# Antibody Fv design against PTS cellobiose transporter subunit IIA

The target is PTS cellobiose transporter subunit IIA from Aerococcus: MKSSEVQQIAFQIILSSANGKTLAHDAIQLMKEDKFEEAEQKLEESNDAFIEAHNAQTELLQSYAGGEEIVMEIIMVHAQDHLMTGMSYRDMALELLEVYKRLANKD

The starting Fv, numbered sequentially along each chain (its residues are marked VH or VL; unmarked residues are the target's): VH: EVQLQQSGPELVKPGASVKMSCKASGYTLDSPYVNWVKQSHGKSLEWIGRINTDNDNTFYNQKFKGKATLTVDKSSRTAHMELRSLTSADSALYFCVRPEDRFSIAFDYWGQGTTVTVSS VL: DILLTQSPAILSVSPGERVSFSCRASQSVIFDLHWYQQRTNGSPRLVIKYITKLVSGIPSRFSGSGSGTDFTLSINSVESEDIADYYCQQALLLPLTFGGGTKLEIK

This is the structural model for those sequences.
Amino acid sequence: MKSSEVQQIAFQIILSSANGKTLAHDAIQLMKEDKFEEAEQKLEESNDAFIEAHNAQTELLQSYAGGEEIVMEIIMVHAQDHLMTGMSYRDMALELLEVYKRLANKD
Amino acid sequence: EVQLQQSGPELVKPGASVKMSCKASGYTLDSPYVNWVKQSHGKSLEWIGRINTDNDNTFYNQKFKGKATLTVDKSSRTAHMELRSLTSADSALYFCVRPEDRFSIAFDYWGQGTTVTVSS
Amino acid sequence: DILLTQSPAILSVSPGERVSFSCRASQSVIFDLHWYQQRTNGSPRLVIKYITKLVSGIPSRFSGSGSGTDFTLSINSVESEDIADYYCQQALLLPLTFGGGTKLEIK
Repeated sequence: MKSSEVQQIAFQIILSSANGKTLAHDAIQLMKEDKFEEAEQKLEESNDAFIEAHNAQTELLQSYAGGEEIVMEIIMVHAQDHLMTGMSYRDMALELLEVYKRLANKD
Repeated sequence: EVQLQQSGPELVKPGASVKMSCKASGYTLDSPYVNWVKQSHGKSLEWIGRINTDNDNTFYNQKFKGKATLTVDKSSRTAHMELRSLTSADSALYFCVRPEDRFSIAFDYWGQGTTVTVSS
Repeated sequence: DILLTQSPAILSVSPGERVSFSCRASQSVIFDLHWYQQRTNGSPRLVIKYITKLVSGIPSRFSGSGSGTDFTLSINSVESEDIADYYCQQALLLPLTFGGGTKLEIK
């Protein structure tokens, strides 16, 4: 796989991960306002963005396992950081949804 | 809608080889991958491997290395799977399957299947 | 290889009942869990992708849920056309693997 192809995949991962994180952050703000249906919609959109990023990474890893030579680029290392931290952020936003729902029900 | 057309049933003798085909009709798919799946007696599904139709790179399930060979005829846009040294264990229904999107690995499109019967 | 275990092997329900199909993975598959329906003498068709995403053209009575290693396909009001075998599939790691299937029967 050529360096330019690796860079294009990395760019996709970075953009989709940043979008996914922004959507998860927006969901948390909606939870603070007790807008739980809107928060859930934002988390669904966040999930779609991370699926896009994950798919790009998974195809690269499966091509590597299939014996394709992959030229490693520093931007791909950066892309992994975006994907991993963004997915963790979304996972935490999902837990916060349950916490905010329980707080709203107590009052 | 995309349809995957597979070659017809094959009745073959033990020790022979068989080559089946898979051709997409309709719209062009963004995914370059053609995958093959074996279904034994209507239940067990096993992934055989895949071929990237853009660069001919293949990946085989270890269970099928030496048994299956995947190729693509780019002029006819037809994928092929050859099974060699056939035994009764190879009697099954064989599907070609394709994702829609370049990075997707969900199998949106399934062929009708090719039945291989290895005569005893 | 990632093992997918489906249970039970057979579900028998009355028309209009809710039914759930279980799939358990031997390790996390992140997002890469898909569900297929196969009617007698037919090819499998994709019904749910990426755990929860309903495929275009599949009735809204189908839904998917789960995370990590435990996944569920649900039909909230079973119809006679839903008589089929149902398979889960992971697409995270090569080789791609399928569950053993669950047969849905109508009483």

All structures and binding effects here are computed, not measured.

## 1. CDR-H1, H3 and L3

Were the binder to take on VH Tyr33→Asp/VH Ser104→Thr/VL Leu92→Ile, the predicted result would be a large loss of binding. The mutant has no reliable pose. In the parent, VH Tyr33 packs against target Glu59 and hydrogen-bonds to it, VH Ser104 grazes Asn55, and the VL Leu92 backbone bonds to Gln62. Aspartate could repel Glu59, though that substitution is not tested alone.

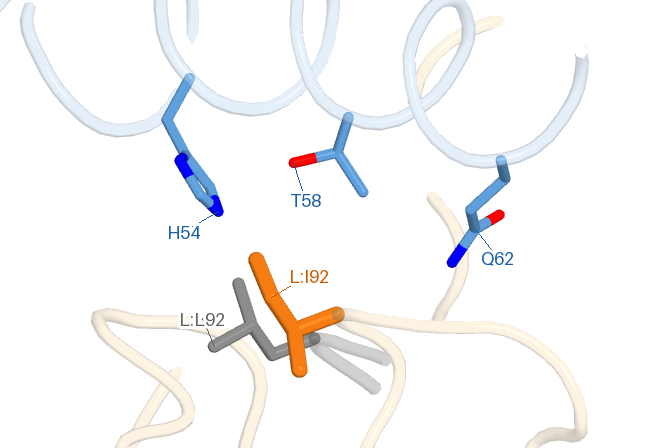
VL Leu92→Ile beside target His54, Thr58 and Gln62, with the old side chain gray, the new one orange and target residues blue. The close-ups each come from a single predicted structure, whose polar contacts are dashed; the discussion ignores those that don't recur across predictions.

## 2. CDR-H3, L1 and L3

VH Phe103→Lys/VL Phe31→Leu/VL Asp32→Leu/VL Leu96→Ile is predicted to be strongly unfavorable. No dependable pose emerges. The parent's VH Phe103 lies on target Asn55, Ala56 and Glu59, and VL Phe31 on Phe50, Ile51, His54 and Met87. VL Asp32 hydrogen-bonds to His54, while VL Leu96 only brushes Gln62. Losing both rings and a polar partner together may be too much.

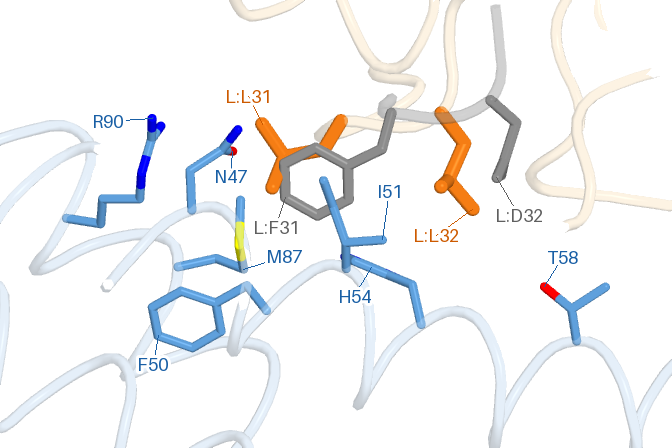
VL Phe31→Leu/VL Asp32→Leu near target Phe50, Ile51, His54 and Met87.

## 3. CDR-H3 and L1

VH Arg102→Lys/VH Ile105→Thr/VL Phe31→Met/VL Asp32→Ser, applied to the parent, yields a much tighter predicted binder, which becomes the new parent. VL Met31 keeps the packing on target Ile51, His54 and Met87 but leaves Phe50. VL Ser32 keeps the hydrogen bond to His54 without the packing. Both VH positions are marginal before and after, and VH Phe59 leaves Ala65. Flexible methionine may fit this largely nonpolar patch better, but the contacts do not explain so large a gain.

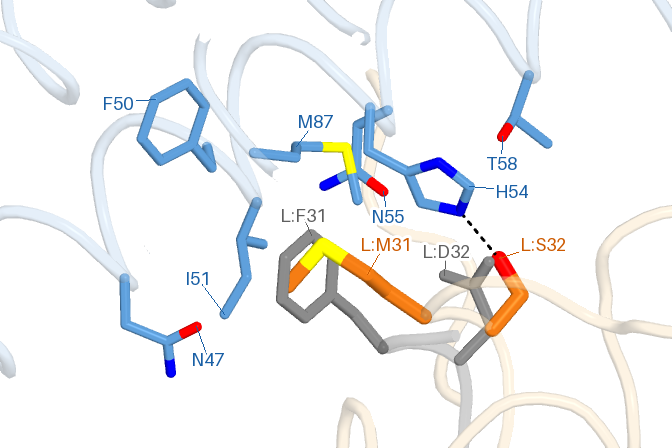
VL Phe31→Met/VL Asp32→Ser near target Phe50, Ile51, His54 and Met87.

## 4. CDR-H3, L1 and L3

With VH Phe103→Gly/VL Ser32→Thr/VL Ala91→Val, the expected result is a large loss of binding. VH Gly103 offers only a backbone bond to target Asn55 where a ring covered the helix. VL Thr32 packs on His54 instead of bonding to it, and VH Tyr33 loses its bond to Glu59. VL Val91 retains the backbone bond to Gln62, so the damage probably lies in the lost packing and side-chain bonds.

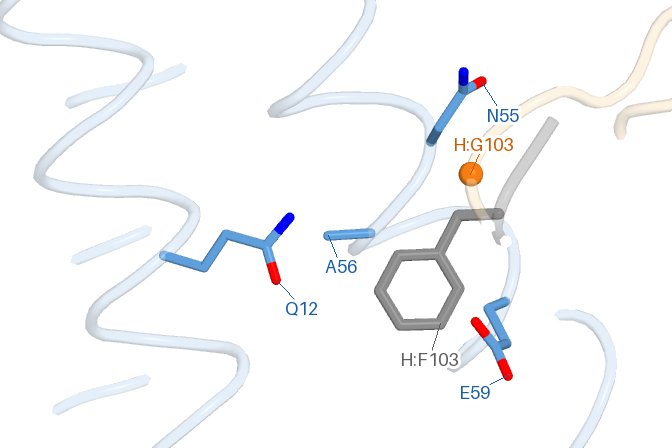
VH Phe103→Gly near target Asn55, Ala56 and Glu59.

## 5. CDR-L1

VL Ile30→Glu is favorable in the prediction, and this mutant becomes the parent. Isoleucine only packs against target His54, whereas glutamate hydrogen-bonds to it. A carboxylate is a good acceptor for an imidazole NH, which plausibly explains the gain. Elsewhere, VL Ser32 gives up its own bond to His54, and VH Asn57 gains one to Glu68.

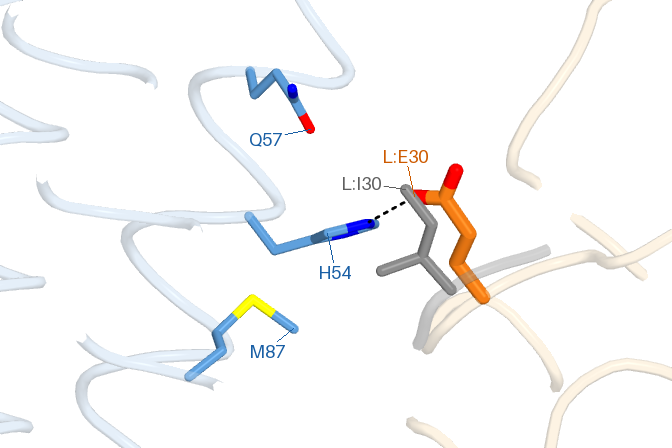
VL Ile30→Glu near target His54, Gln57 and Met87.

## 6. CDR-H2, L1, L2 and L3

VH Arg50→Thr/VL Glu30→Pro/VL Lys53→Ile/VL Ala91→Tyr yields a far looser predicted binder. Its placement is uncertain. The substitutions remove the side chains that hydrogen-bond to target Gln62 (VH Arg50) and His54 (VL Glu30), along with the VL Lys53 salt bridge to Asp48. They also add bulk at VL 91, whose backbone bonds to Gln62. Any of these could be responsible.

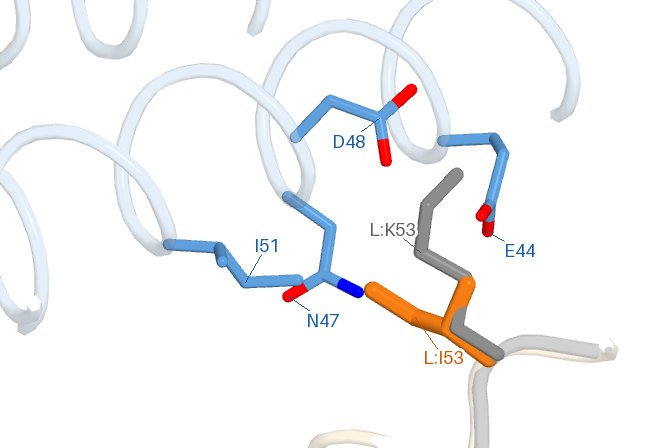
VL Lys53→Ile near target Asp48 and Ile51, with the mutant laid onto the parent's pose.

## 7. CDR-H2, L1 and L3

Were the parent to take on VH Arg50→Ser/VL Glu30→Tyr/VL Leu92→Trp/VL Leu93→Asn, modelled binding would fall sharply. No convincing complex forms. Serine is probably too short to replace the VH Arg50 bond to target Gln62, and His54 loses its carboxylate partner. VL 92 and 93, which meet Gln62 through a backbone bond and a glancing contact respectively, change too, so the causes cannot be separated.

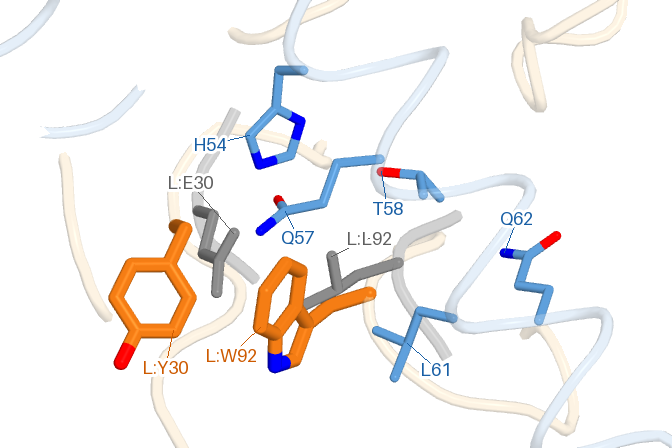
VL Leu92→Trp/VL Glu30→Tyr near target His54, Thr58 and Gln62, superimposed on the parent's pose.

## 8. CDR-H2 and H3

VH Asn57→Phe/VH Phe103→Asn/VH Ser104→Arg is computed to be highly unfavorable. VH Phe57 trades a hydrogen bond to target Glu68 for packing on Gly67 and Glu68, and VH Arg104 gains a salt bridge to Glu52. VH Asn103, like glycine in mutant 4, makes just a backbone bond to Asn55. The new contacts apparently cannot make up for the missing ring.

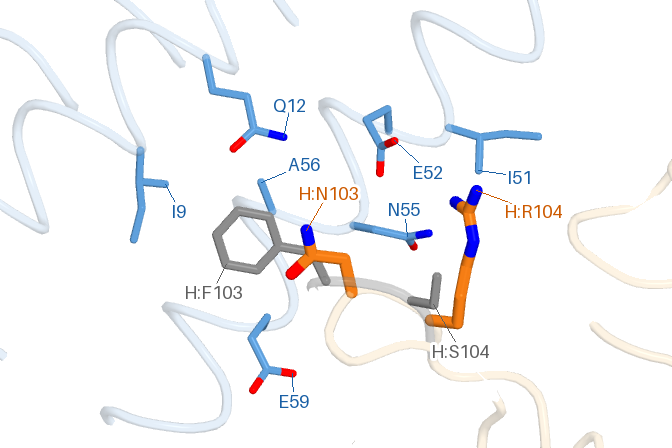
VH Phe103→Asn/VH Ser104→Arg near target Glu52, Asn55, Ala56 and Glu59.

## 9. CDR-H3, L1 and L3

VH Phe103→Tyr/VL Ser32→Gln/VL Leu93→Phe, applied to the parent, yields a tighter predicted binder and is carried forward. VH Tyr103 preserves the ring packing on target Asn55, Ala56 and Glu59, and VL 93 still only skims Gln62. Where VL Ser32 grazed the helix, VL Gln32 packs on His54 and hydrogen-bonds to His54, Asn55 and Thr58. Its longer reach and an amide that both donates and accepts make it the likeliest contributor, though it is not isolated.

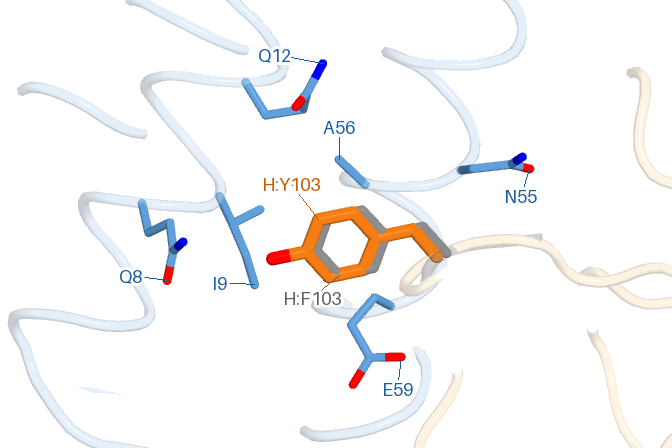
VH Phe103→Tyr near target Gln12, Asn55, Ala56 and Glu59.

## 10. CDR-L3

With VL Leu92→Pro alone, the predicted result is a large loss of binding. The backbone bond to target Gln62 disappears, leaving faint contact with Thr58 and Gln62, and VL Gln32 lets go of His54. Proline restricts the backbone and may reshape the loop. Added packing by VH Arg50, VH Phe59 and VH Thr105 does not compensate.

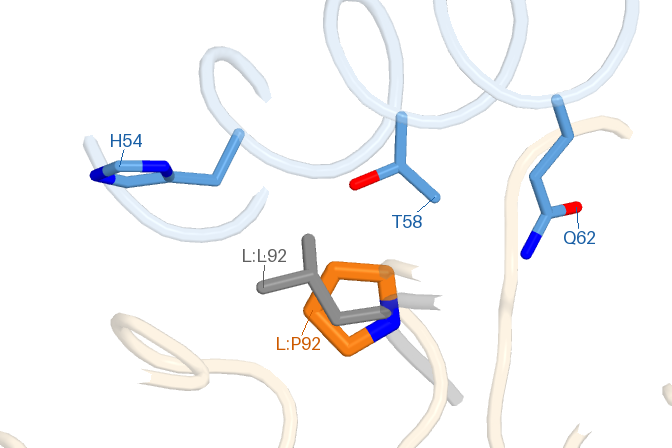
VL Leu92→Pro near target His54, Thr58 and Gln62.

## 11. CDR-H2

VH Asn57→Gly has essentially no predicted effect, and the parent is kept. In this parent the asparagine merely brushes target Glu68, and glycine makes no stable contact. The bond to that target loop seen in mutant 5 therefore looks incidental.

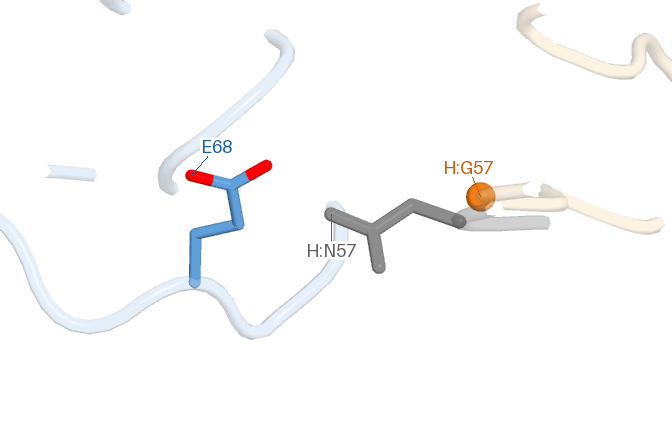
VH Asn57→Gly near target Glu68.

## 12. CDR-H1, H3 and L3

VH Tyr33→Phe/VH Thr105→Val/VL Leu92→Pro yields a much looser binder in the model. VH Phe33 still packs on target Glu59 but has no hydroxyl to bond with it, and VH 105 stays marginal. As in mutant 10, the VL 92 bond to Gln62 and the VL Gln32 contacts with His54 vanish. Proline alone causes a large predicted loss, so the hydroxyl's value cannot be read from this mutant.

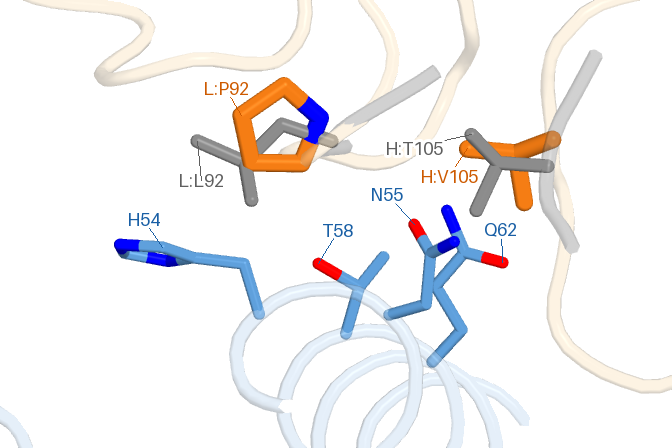
VL Leu92→Pro/VH Thr105→Val near target His54, Asn55, Thr58 and Gln62.

## 13. CDR-H2 and L3

Were the parent to take on VH Arg50→Thr/VL Phe93→Tyr/VL Leu94→Asn, a steep drop in binding would be expected. The mutant lacks a trustworthy pose. In the parent, all these positions meet target Gln62: VH Arg50 by a hydrogen bond, VL Leu94 by packing and VL Phe93 only lightly. Shortening the first and making the second polar probably leaves Gln62 poorly held.

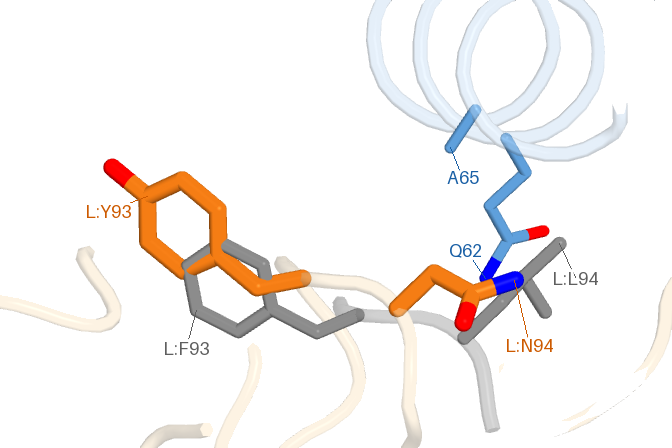
VL Leu94→Asn/VL Phe93→Tyr near target Gln62 and Ala65.

## 14. CDR-H2 and L3

VH Arg50→Phe/VL Leu92→Gly/VL Phe93→Ile is predicted to be very unfavorable. The pose is again unresolved. Phenylalanine has bulk but cannot donate arginine's hydrogen bond to target Gln62. Glycine may also loosen the VL backbone that bonds to the same residue, while VL 93 has little contact to lose.

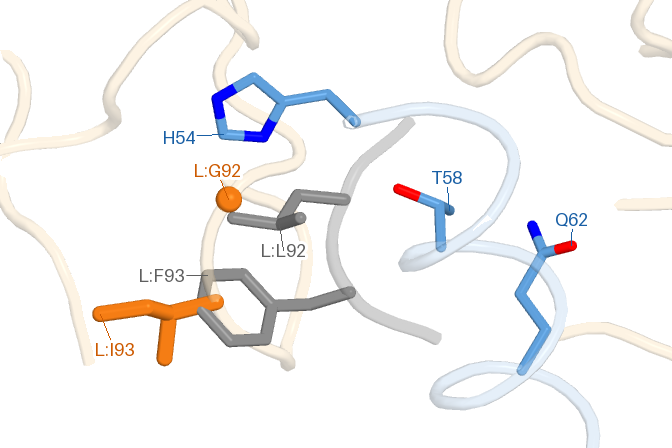
VL Leu92→Gly/VL Phe93→Ile near target His54, Thr58 and Gln62.

## 15. CDR-H2, L1, L2 and L3

VH Arg50→Ser/VL Gln32→Ile/VL Lys53→Arg/VL Phe93→Leu, applied to the parent, yields a far weaker predicted binder. It cannot be placed with confidence. Isoleucine cannot make the VL Gln32 hydrogen bonds to target His54, Asn55 and Thr58. The other VL substitutions look milder, keeping a positive charge for Asp48 and restoring an earlier leucine. Every mutant lacking VH Arg50 loses its pose, which suggests that the arginine matters, although it is never changed alone.

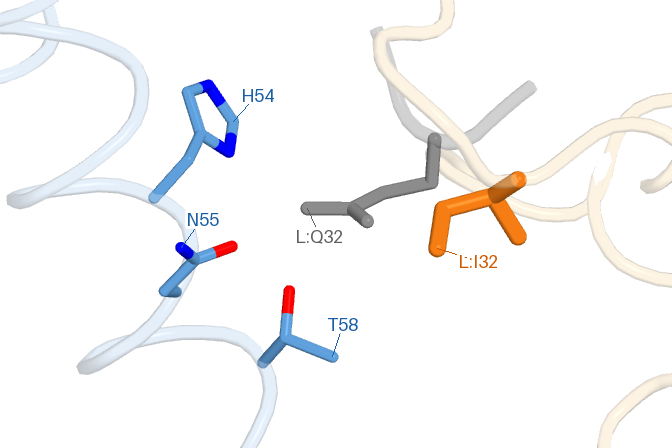
VL Gln32→Ile near target His54, Asn55 and Thr58.

## 16. CDR-H3, L2 and L3

With VH Tyr103→His/VL Tyr50→Thr/VL Leu92→Tyr/VL Leu94→Ile, the computed result is a large loss of binding. VH His103 exchanges broad packing for a backbone bond to target Asn55. VL Thr50 keeps Ile51 but loses both the packing and the hydrogen bond on Asn55. VL Ile94 still packs on Gln62, and VL Tyr92 keeps its backbone bond while adding packing on His54, Thr58 and Leu61. The loss thus probably comes from uncovering the helix around Asn55.

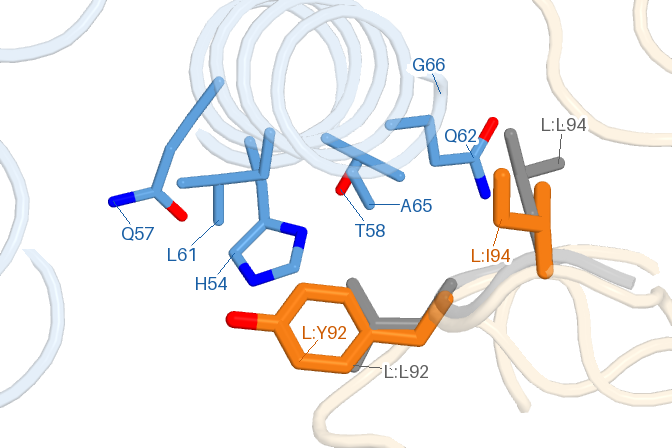
VL Leu92→Tyr/VL Leu94→Ile near target His54, Thr58, Leu61 and Gln62.

## 17. CDR-L2 and L3

VL Tyr50→Ile/VL Phe93→Pro/VL Leu94→Phe is strongly unfavorable in the prediction. VL Ile50, like threonine before it, reaches target Ile51 but not Asn55. VL Phe94 maintains the packing on Gln62. VL Pro93 makes no lasting contact, and neighboring VL Leu92 loses its backbone bond to Gln62, perhaps because proline distorts the loop. An extra salt bridge from VL Lys53 to Glu44, also seen in mutants 12 and 16, does not offset these losses.

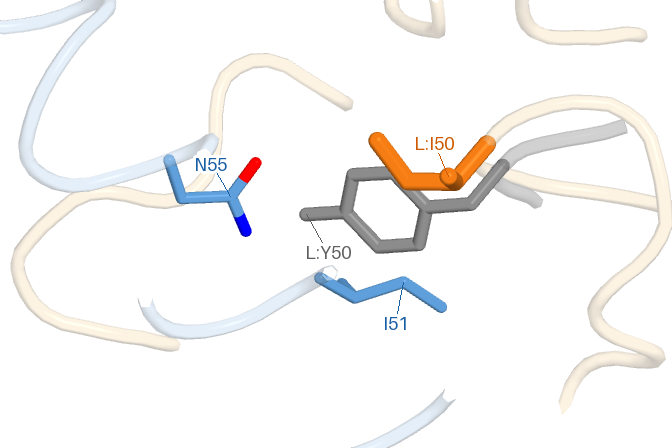
VL Tyr50→Ile near target Ile51 and Asn55.

## 18. CDR-H2, L2 and L3

VH Phe59→Gly/VL Tyr50→Arg/VL Leu94→Ala/VL Leu96→Glu yields a much looser predicted binder. No credible pose is found. The substitutions remove the rings resting on target Gly66 (VH Phe59) and on Ile51 and Asn55 (VL Tyr50). They also trim the side chain that packs on Gln62 and put a charge close by. The combined loss of packing is a plausible cause.

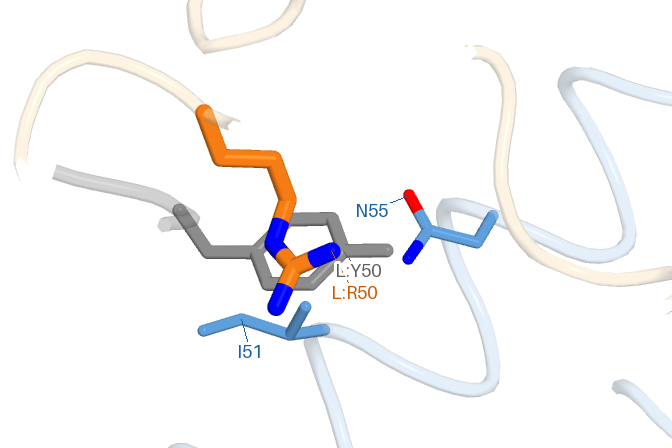
VL Tyr50→Arg near target Ile51 and Asn55.

## Final design and what the target wants

The best design is mutant 9, which has a confident modelled interface and is predicted to bind far better than the start. It carries VH Arg102→Lys/VH Phe103→Tyr/VH Ile105→Thr and VL Ile30→Glu/VL Phe31→Met/VL Asp32→Gln/VL Leu93→Phe.

Final sequence: VH: EVQLQQSGPELVKPGASVKMSCKASGYTLDSPYVNWVKQSHGKSLEWIGRINTDNDNTFYNQKFKGKATLTVDKSSRTAHMELRSLTSADSALYFCVRPEDKYSTAFDYWGQGTTVTVSS VL: DILLTQSPAILSVSPGERVSFSCRASQSVEMQLHWYQQRTNGSPRLVIKYITKLVSGIPSRFSGSGSGTDFTLSINSVESEDIADYYCQQALFLPLTFGGGTKLEIK

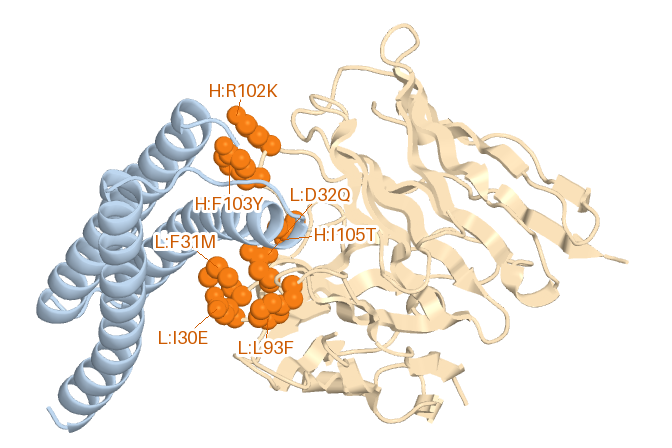
The whole final complex, with the target pale blue, the binder pale orange and side chains that differ from the start as orange spheres.

The predictions favor a binder that follows the target helix from Asp48 to Gly66, pairing its polar side chains and covering the surface between them. Around His54, they favor glutamate at VL 30, the only improvement traced to a single substitution, with flexible, nonpolar methionine at VL 31 and glutamine at VL 32. Around Asn55 and Glu59, they favor phenylalanine or tyrosine at VH 103 and tyrosines at VL 50 and VH 33. Gln62 appears to need a long donor, VH Arg50, together with backbone bonds from VL 91 and 92 and nonpolar packing from VL 94. VL Lys53 pairs with Asp48 at one end, and VH Phe59 rests on Gly66 at the other, while VH Asn57 looks dispensable.

The predictions disfavor proline at VL 92 most directly. On evidence from combined substitutions, they also argue against replacing VH Arg50, shrinking the rings at VH 103 or VL 50, or making VL 32 nonpolar. New salt bridges or packing at the edges do not rescue any mutant that gives up these central contacts.